The target is thymidine kinase from Stutzerimonas stutzeri.

Target sequence: MKLEIIRGPAMSGKTTKLQEILRNAGDKGASIMAGVWSPGSLARSVERIASGSLVTTITIDDCSASQLKMLEKVCKASRWPGVTIYAVEAA

Starting binder sequence: SEEEQEERKEKLLLFLNIILNIAIKKGFSKKELKKIAKDYQEALKKLPEDPVEQLAALAKIAVKYLGNQ

Predicted complex (target, then binder):
Amino acid sequence: MKLEIIRGPAMSGKTTKLQEILRNAGDKGASIMAGVWSPGSLARSVERIASGSLVTTITIDDCSASQLKMLEKVCKASRWPGVTIYAVEAA
Amino acid sequence: SEEEQEERKEKLLLFLNIILNIAIKKGFSKKELKKIAKDYQEALKKLPEDPVEQLAALAKIAVKYLGNQ
Repeated sequence: MKLEIIRGPAMSGKTTKLQEILRNAGDKGASIMAGVWSPGSLARSVERIASGSLVTTITIDDCSASQLKMLEKVCKASRWPGVTIYAVEAA
Repeated sequence: SEEEQEERKEKLLLFLNIILNIAIKKGFSKKELKKIAKDYQEALKKLPEDPVEQLAALAKIAVKYLGNQ
């Protein structure tokens, strides 16, 4: 998986950019709300969605630093190269 | 077991991801999405023991937010 981290201050349009990416992905897009997951469970949820082979785009809003670090670790393994994760860093 | 309970929680949260994905495609704002997630997480705290009743209770959240469009 490829990881794209969207950084910036609050109200900089990060969520709007993320929603546009998801909308453009259409049926091949999936969304995850970071706040309902621990770092480990977020990473496992991402892998479950990616392994289904129906999704090319995963969007994750309001990620914590520990969640982003775990996502970087999982994406470093280069599994499911056709899947891109767009993660917004929480302000 | 702790591992079994965590796996069940993850499966129920995957259903929440499906609900939120549909809501985003319908044009829900970030504030509305956070409200859906909050209601779902509160429902998770009060779920009955039966897995079928659990899914029915959480599906009611989906109908509440997506059925009004």

Nothing here is measured in a lab: every structure is a computer model, and every outcome is a prediction drawn from the modeled interface.

## Design 1: positions 15 and 33

The binder's phenylalanine 15, in its first helix, changes to isoleucine, and leucine 33, in its second, to glutamine. Neither old residue has contacts to report, since the starting binder cannot be placed reliably on the target.

This design far outperforms the start in silico and becomes the incumbent. Gln33 just grazes the target's Met33, while Ile15 makes no consistent contact. So little contact hardly explains the gain, and neither mutation can claim it alone.

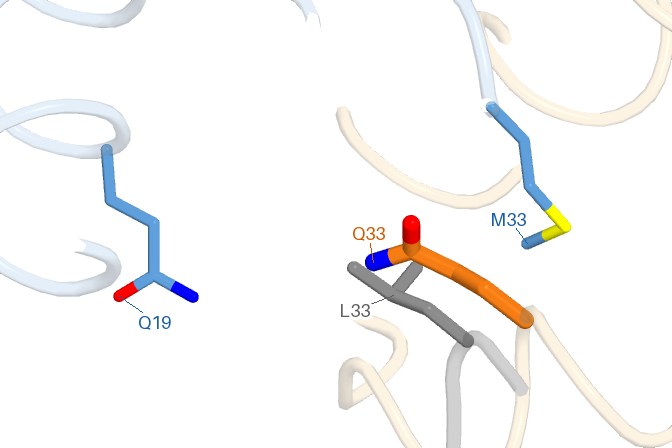
Leucine 33 to glutamine near the target's Gln19 and Met33, with the old side chain in gray, the new one in orange and target residues in blue. In every panel, a dashed line is a polar contact in that particular model; a bond that most other predictions lack is treated as absent in the text.

## Design 2: position 21

Next, asparagine 21 becomes threonine. From the first helix, the asparagine hydrogen-bonds to the backbone of the target's Ser31.

The mutation is predicted to improve binding and is carried forward. Thr21 keeps that bond and also rests against the target's Leu22, probably because it offers both a hydroxyl and a nonpolar methyl group. Elsewhere, the binder's Leu16, Asn17 and Ile24 pick up the target's Val36, Ser45 and Gln19, respectively, while its Glu10 loses touch with Ser41.

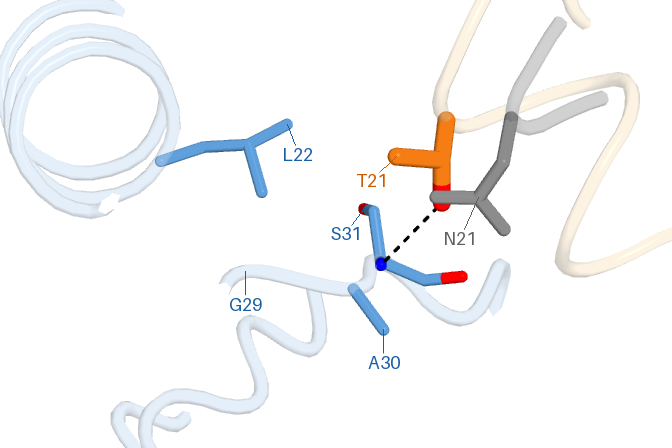
Asparagine 21 to threonine, with the target's Leu22, Gly29, Ala30 and Ser31.

## Design 3: positions 21 and 25

Threonine 21 returns to asparagine, and lysine 25 becomes tyrosine. Both old residues lean on the target's Leu22, with the threonine hydrogen-bonding to the backbone of Ser31 and the lysine to that of Gly26.

The pair is computed to be strongly unfavorable and is dropped. Asn21 holds the target's Ser31 but not Leu22, and Tyr25 finds no lasting partner. Binder Asn17 shifts toward the target's Ser31 and Ile32, and the contacts gained in design 2 disappear. Both mutations likely share the cost.

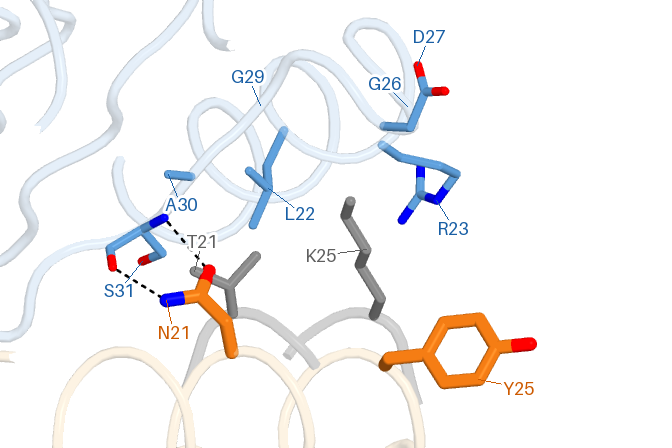
Threonine 21 to asparagine and lysine 25 to tyrosine, near the target's Leu22, Gly26 and Ser31.

## Design 4: position 10

Glutamate 10, a first-helix residue that forms a salt bridge with the target's Arg44, is replaced by tyrosine.

The swap is predicted to be harmless but no better, so the incumbent stays. Tyr10 lies against the target's Trp37, Arg44 and Ser45 and hydrogen-bonds to the Arg44 backbone, while the binder's Glu7 takes over the salt bridge. The two arrangements seem to be worth about the same.

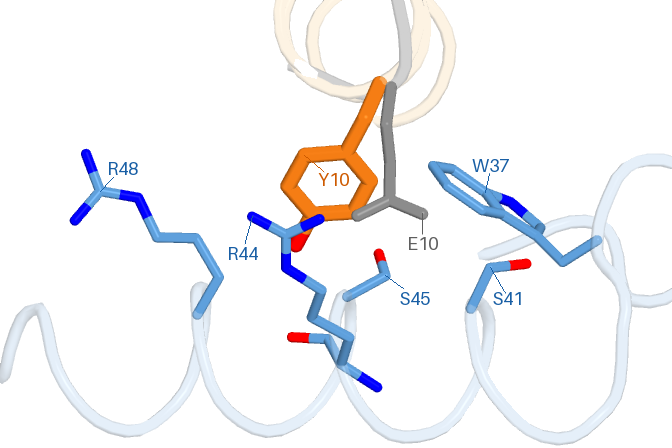
Glutamate 10 to tyrosine, beside the target's Trp37, Arg44 and Ser45.

## Design 5: positions 10 and 14

Glutamate 10 to tyrosine now comes with leucine 14 to arginine, one helical turn along. The glutamate pairs with the target's Arg44, and the leucine sits against Trp37, Ser45 and Arg48.

Together they outperform the incumbent in silico, and both are kept. Tyr10 contacts the target's Trp37 and Arg44 and hydrogen-bonds to the backbone of Arg44 and Ser45. Binder Glu7 again bridges to Arg44, and binder Asn17 gains contact with Ile32 and a hydrogen bond to Trp37.

Since tyrosine alone changes little, Arg14 appears to make the difference, at least in its company. That is surprising, because it lies against the target's Arg48, a like charge. The benefit may come indirectly, through its neighbors' new contacts.

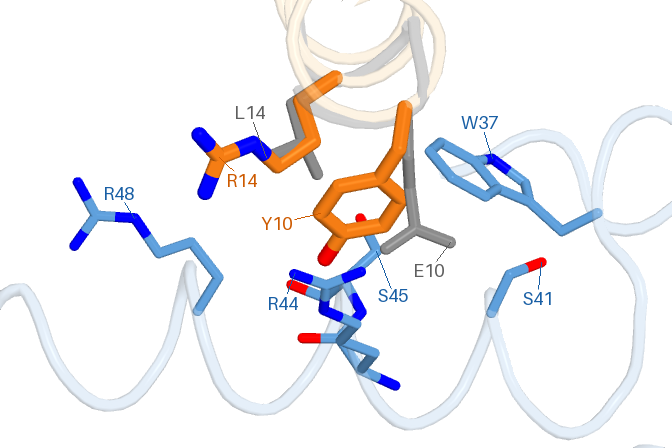
Glutamate 10 to tyrosine and leucine 14 to arginine, with the target's Trp37, Arg44, Ser45 and Arg48.

## Design 6: positions 2 and 26

At opposite ends of the first helix, glutamate 2 becomes lysine and lysine 26 becomes glutamine. Neither old residue consistently touches the target.

The pair is computed to be neutral and is not adopted. The new side chains also stay clear of the target, which probably explains why their charges matter so little.

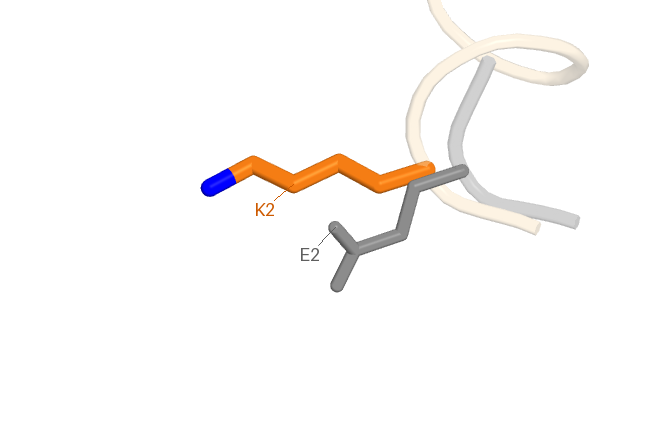
Glutamate 2 to lysine, with no target residue close enough to draw.

## Design 7: positions 7 and 24

Glutamate 7 changes to valine and isoleucine 24 to phenylalanine. The glutamate supplies the salt bridge to the target's Arg44. The isoleucine nestles against the target's Gln19 and Leu22, and its backbone hydrogen-bonds to Arg23.

This combination is predicted to impair binding severely, and the incumbent stands. The model can no longer settle on a placement for the binder. Valine cannot form a salt bridge, and a phenyl ring may be too bulky at 24; either could be responsible.

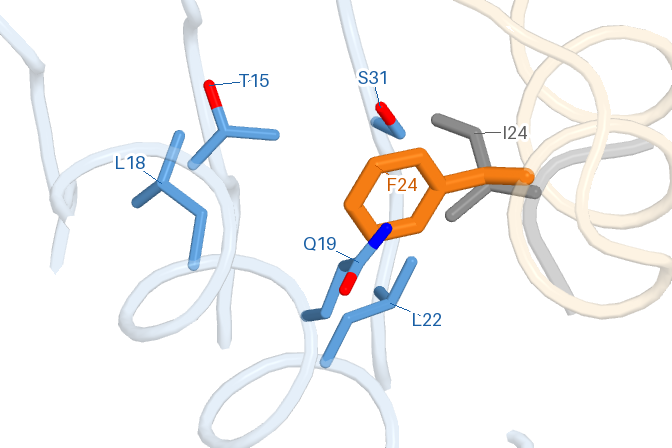
Isoleucine 24 to phenylalanine, near the target's Thr15, Gln19 and Leu22.

## Design 8: position 26

Lysine 26, which has no regular partner on the target, becomes glutamine on its own.

In silico, the design ties with the incumbent, which stays. Gln26 is equally uninvolved, suggesting that the interface does not need this charge.

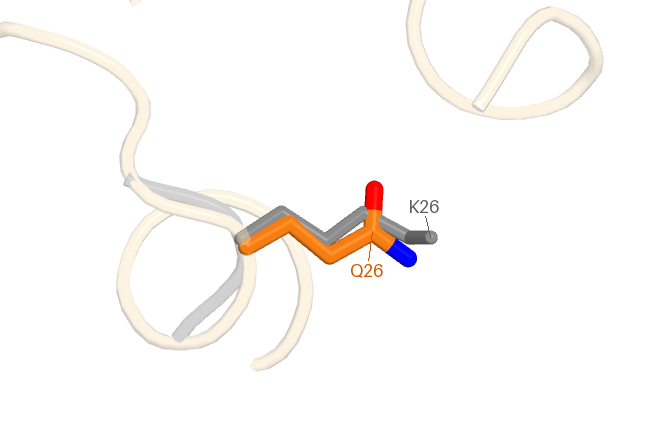
Lysine 26 to glutamine, with no target residue near enough to show.

## Design 9: position 2

Glutamate 2, also away from the interface, becomes lysine on its own.

The charge reversal is predicted to be harmless, with no gain to carry forward. Lys2 does not engage the target either. Design 6 therefore seems to combine two neutral mutations, rather than two that cancel.

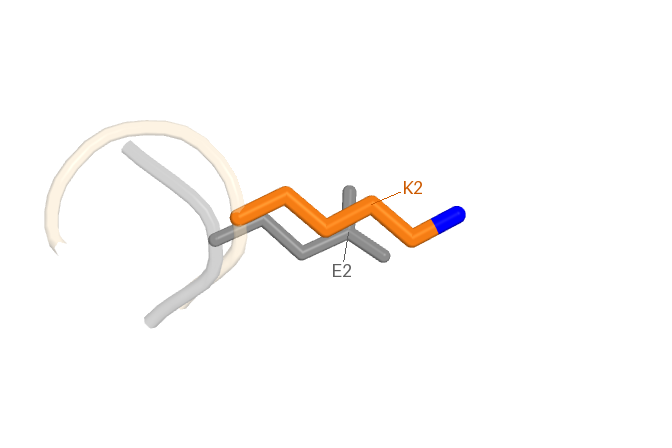
Glutamate 2 to lysine, shown with no target residue in range.

## Design 10: position 25

Lysine 25 changes to asparagine. The lysine lies along the target's Leu22 and hydrogen-bonds to the backbone of Gly26.

The mutation is computed to be unfavorable and is set aside. Asn25 only brushes the target's Leu22 and Arg23, and the hydrogen bond is gone. Tyrosine also misses that bond in design 3, so the site probably suits lysine's long, flexible chain and amine tip.

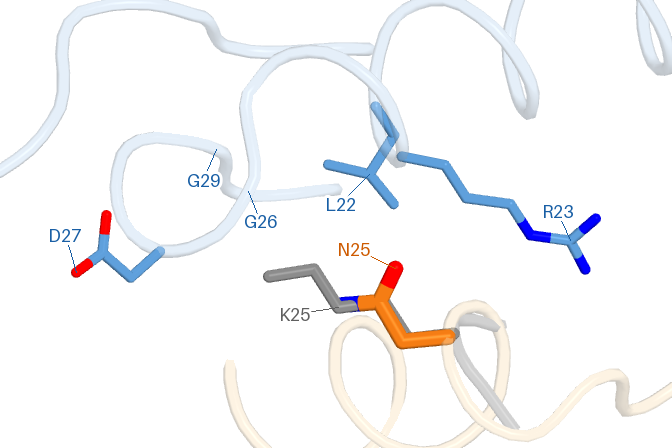
Lysine 25 to asparagine, beside the target's Leu22, Arg23 and Gly26.

## Design 11: positions 7 and 13

Glutamate 7 becomes phenylalanine, and leucine 13 becomes valine. In the incumbent they meet the target's Arg44 and Trp37, respectively.

The design underperforms badly in silico and is discarded, leaving no dependable model of the complex. Phenylalanine removes the charge pairing, and the shorter valine may fall short of the tryptophan. Their effects cannot be separated.

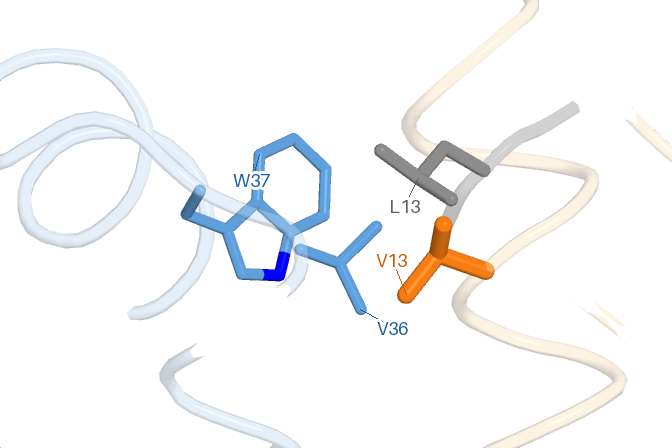
Leucine 13 to valine, with the target's Val36 and Trp37.

## Design 12: positions 10 and 37

Tyrosine 10 changes to tryptophan and, in the second helix, alanine 37 to isoleucine. The tyrosine contacts the target's Trp37 and Arg44 and bonds to the backbone of Arg44 and Ser45. The alanine touches the target's Met33.

These mutations are predicted to be very harmful and are not kept. The binder's position becomes uncertain. Both add bulk, so crowding at either site is plausible, and tryptophan also lacks tyrosine's hydroxyl.

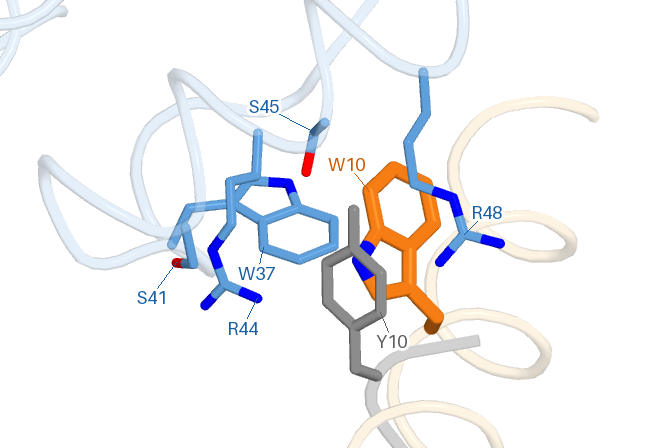
Tyrosine 10 to tryptophan, near the target's Trp37, Arg44 and Ser45.

## Design 13: positions 10 and 13

Here tyrosine 10 becomes aspartate and leucine 13 becomes isoleucine. Both old residues rest on the target's Trp37, and the tyrosine also holds Arg44 and Ser45.

Predicted binding is greatly impaired, with no trustworthy placement, so the incumbent remains. Negative charge alone is an unlikely cause, since earlier incumbents carry glutamate at 10. Aspartate may be too short, or isoleucine's branch near the backbone may fit poorly.

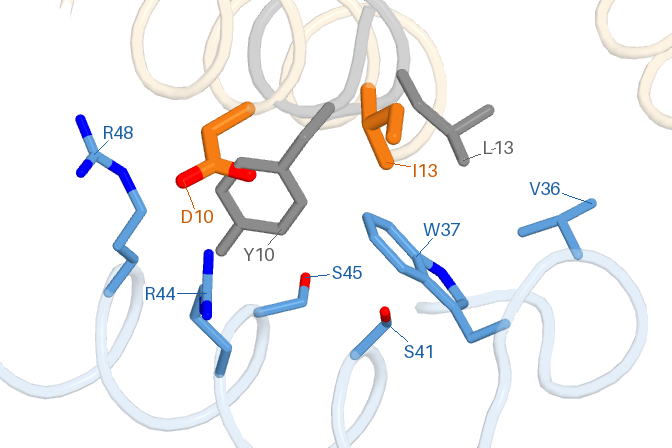
Tyrosine 10 to aspartate and leucine 13 to isoleucine, with the target's Val36, Trp37, Arg44 and Ser45.

## Design 14: positions 14 and 41

Arginine 14 returns to leucine, and glutamine 41, in the second helix, also becomes leucine. The arginine lies against the target's Arg48, and the glutamine against Val36.

This design underperforms in silico and is dropped. Leu14 regains the target's Trp37, Ser45 and Arg48, and Leu41 keeps Val36, but the binder's Asn17 no longer sits snugly against Trp37. That fits the indirect role suggested for Arg14, although Leu41 could contribute to the loss.

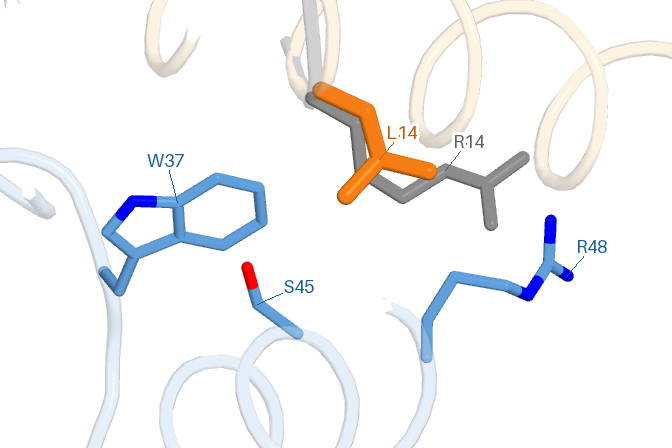
Arginine 14 to leucine, beside the target's Trp37, Ser45 and Arg48.

## Design 15: position 13

Leucine 13, which leans on the target's Trp37, changes to tryptophan.

The mutation is computed to be highly unfavorable and is rejected. By itself it leaves the model unsure where the binder sits, probably because the large ring does not fit. Designs carrying valine or isoleucine here fare similarly, though with other mutations present, so leucine's shape may matter as much as its hydrophobicity.

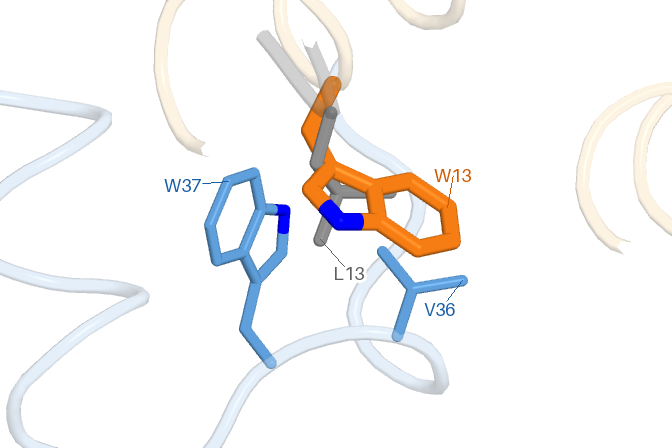
Leucine 13 to tryptophan, next to the target's Val36 and Trp37.

## Design 16: position 33

Glutamine 33 becomes phenylalanine. The glutamine only skims the target's Gln19 and Met33.

The swap is predicted to be very harmful, and the incumbent holds. No reliable docking remains, which such light contacts do not readily explain. The starting binder, with leucine here, is also hard to place, so this spot may prefer a polar side chain.

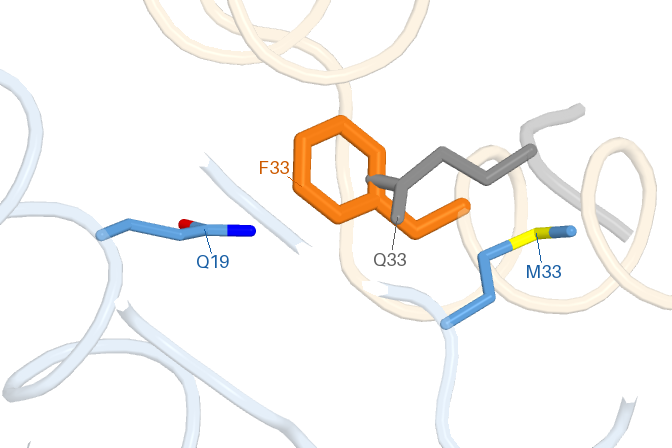
Glutamine 33 to phenylalanine, near the target's Gln19 and Met33.

## What the target wants

The best overall is design 5, which far outperforms the start in silico and has a confidently predicted interface. It carries Tyr10, Arg14, Ile15, Thr21 and Gln33.

Final binder sequence: SEEEQEERKYKLLRILNIILTIAIKKGFSKKEQKKIAKDYQEALKKLPEDPVEQLAALAKIAVKYLGNQ

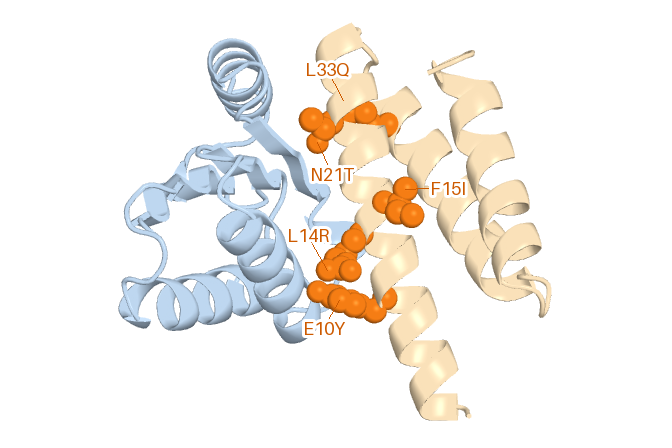
The whole final complex, with the target in pale blue, the binder in pale orange and side chains that differ from the start as orange spheres.

The predictions favor an interface carried mainly by the binder's first helix. At one end, Glu7 pairs with the target's Arg44, while Tyr10, Leu13 and Asn17 gather around its Trp37. With tyrosine at 10, arginine is preferred to leucine at 14, despite the nearby like charge. In the middle, nonpolar Leu16 and Leu20 cover the target's Val36 and Met33. At the other end, Thr21, Ile24 and Lys25 share the target's Leu22, and each adds a hydrogen bond. Position 21 favors a small side chain with both polar and nonpolar character, and 25 a long hydrogen-bond donor.

In the second helix, Lys30 forms salt bridges with the target's Asp61 and Asp62 and a hydrogen bond with Thr15, though it is never varied. Binder Ala37 and Gln41 touch the target's Met33 and Val36.

The clearest things to avoid, according to the predictions, are tryptophan at 13, phenylalanine at 33 and asparagine at 21 or 25. Removing the charge at 7, branching near the backbone at 13, aspartate or tryptophan at 10, and extra bulk at 24 or 37 are also suspect, but appear only in paired mutations. Positions 2 and 26 tolerate the changes tried.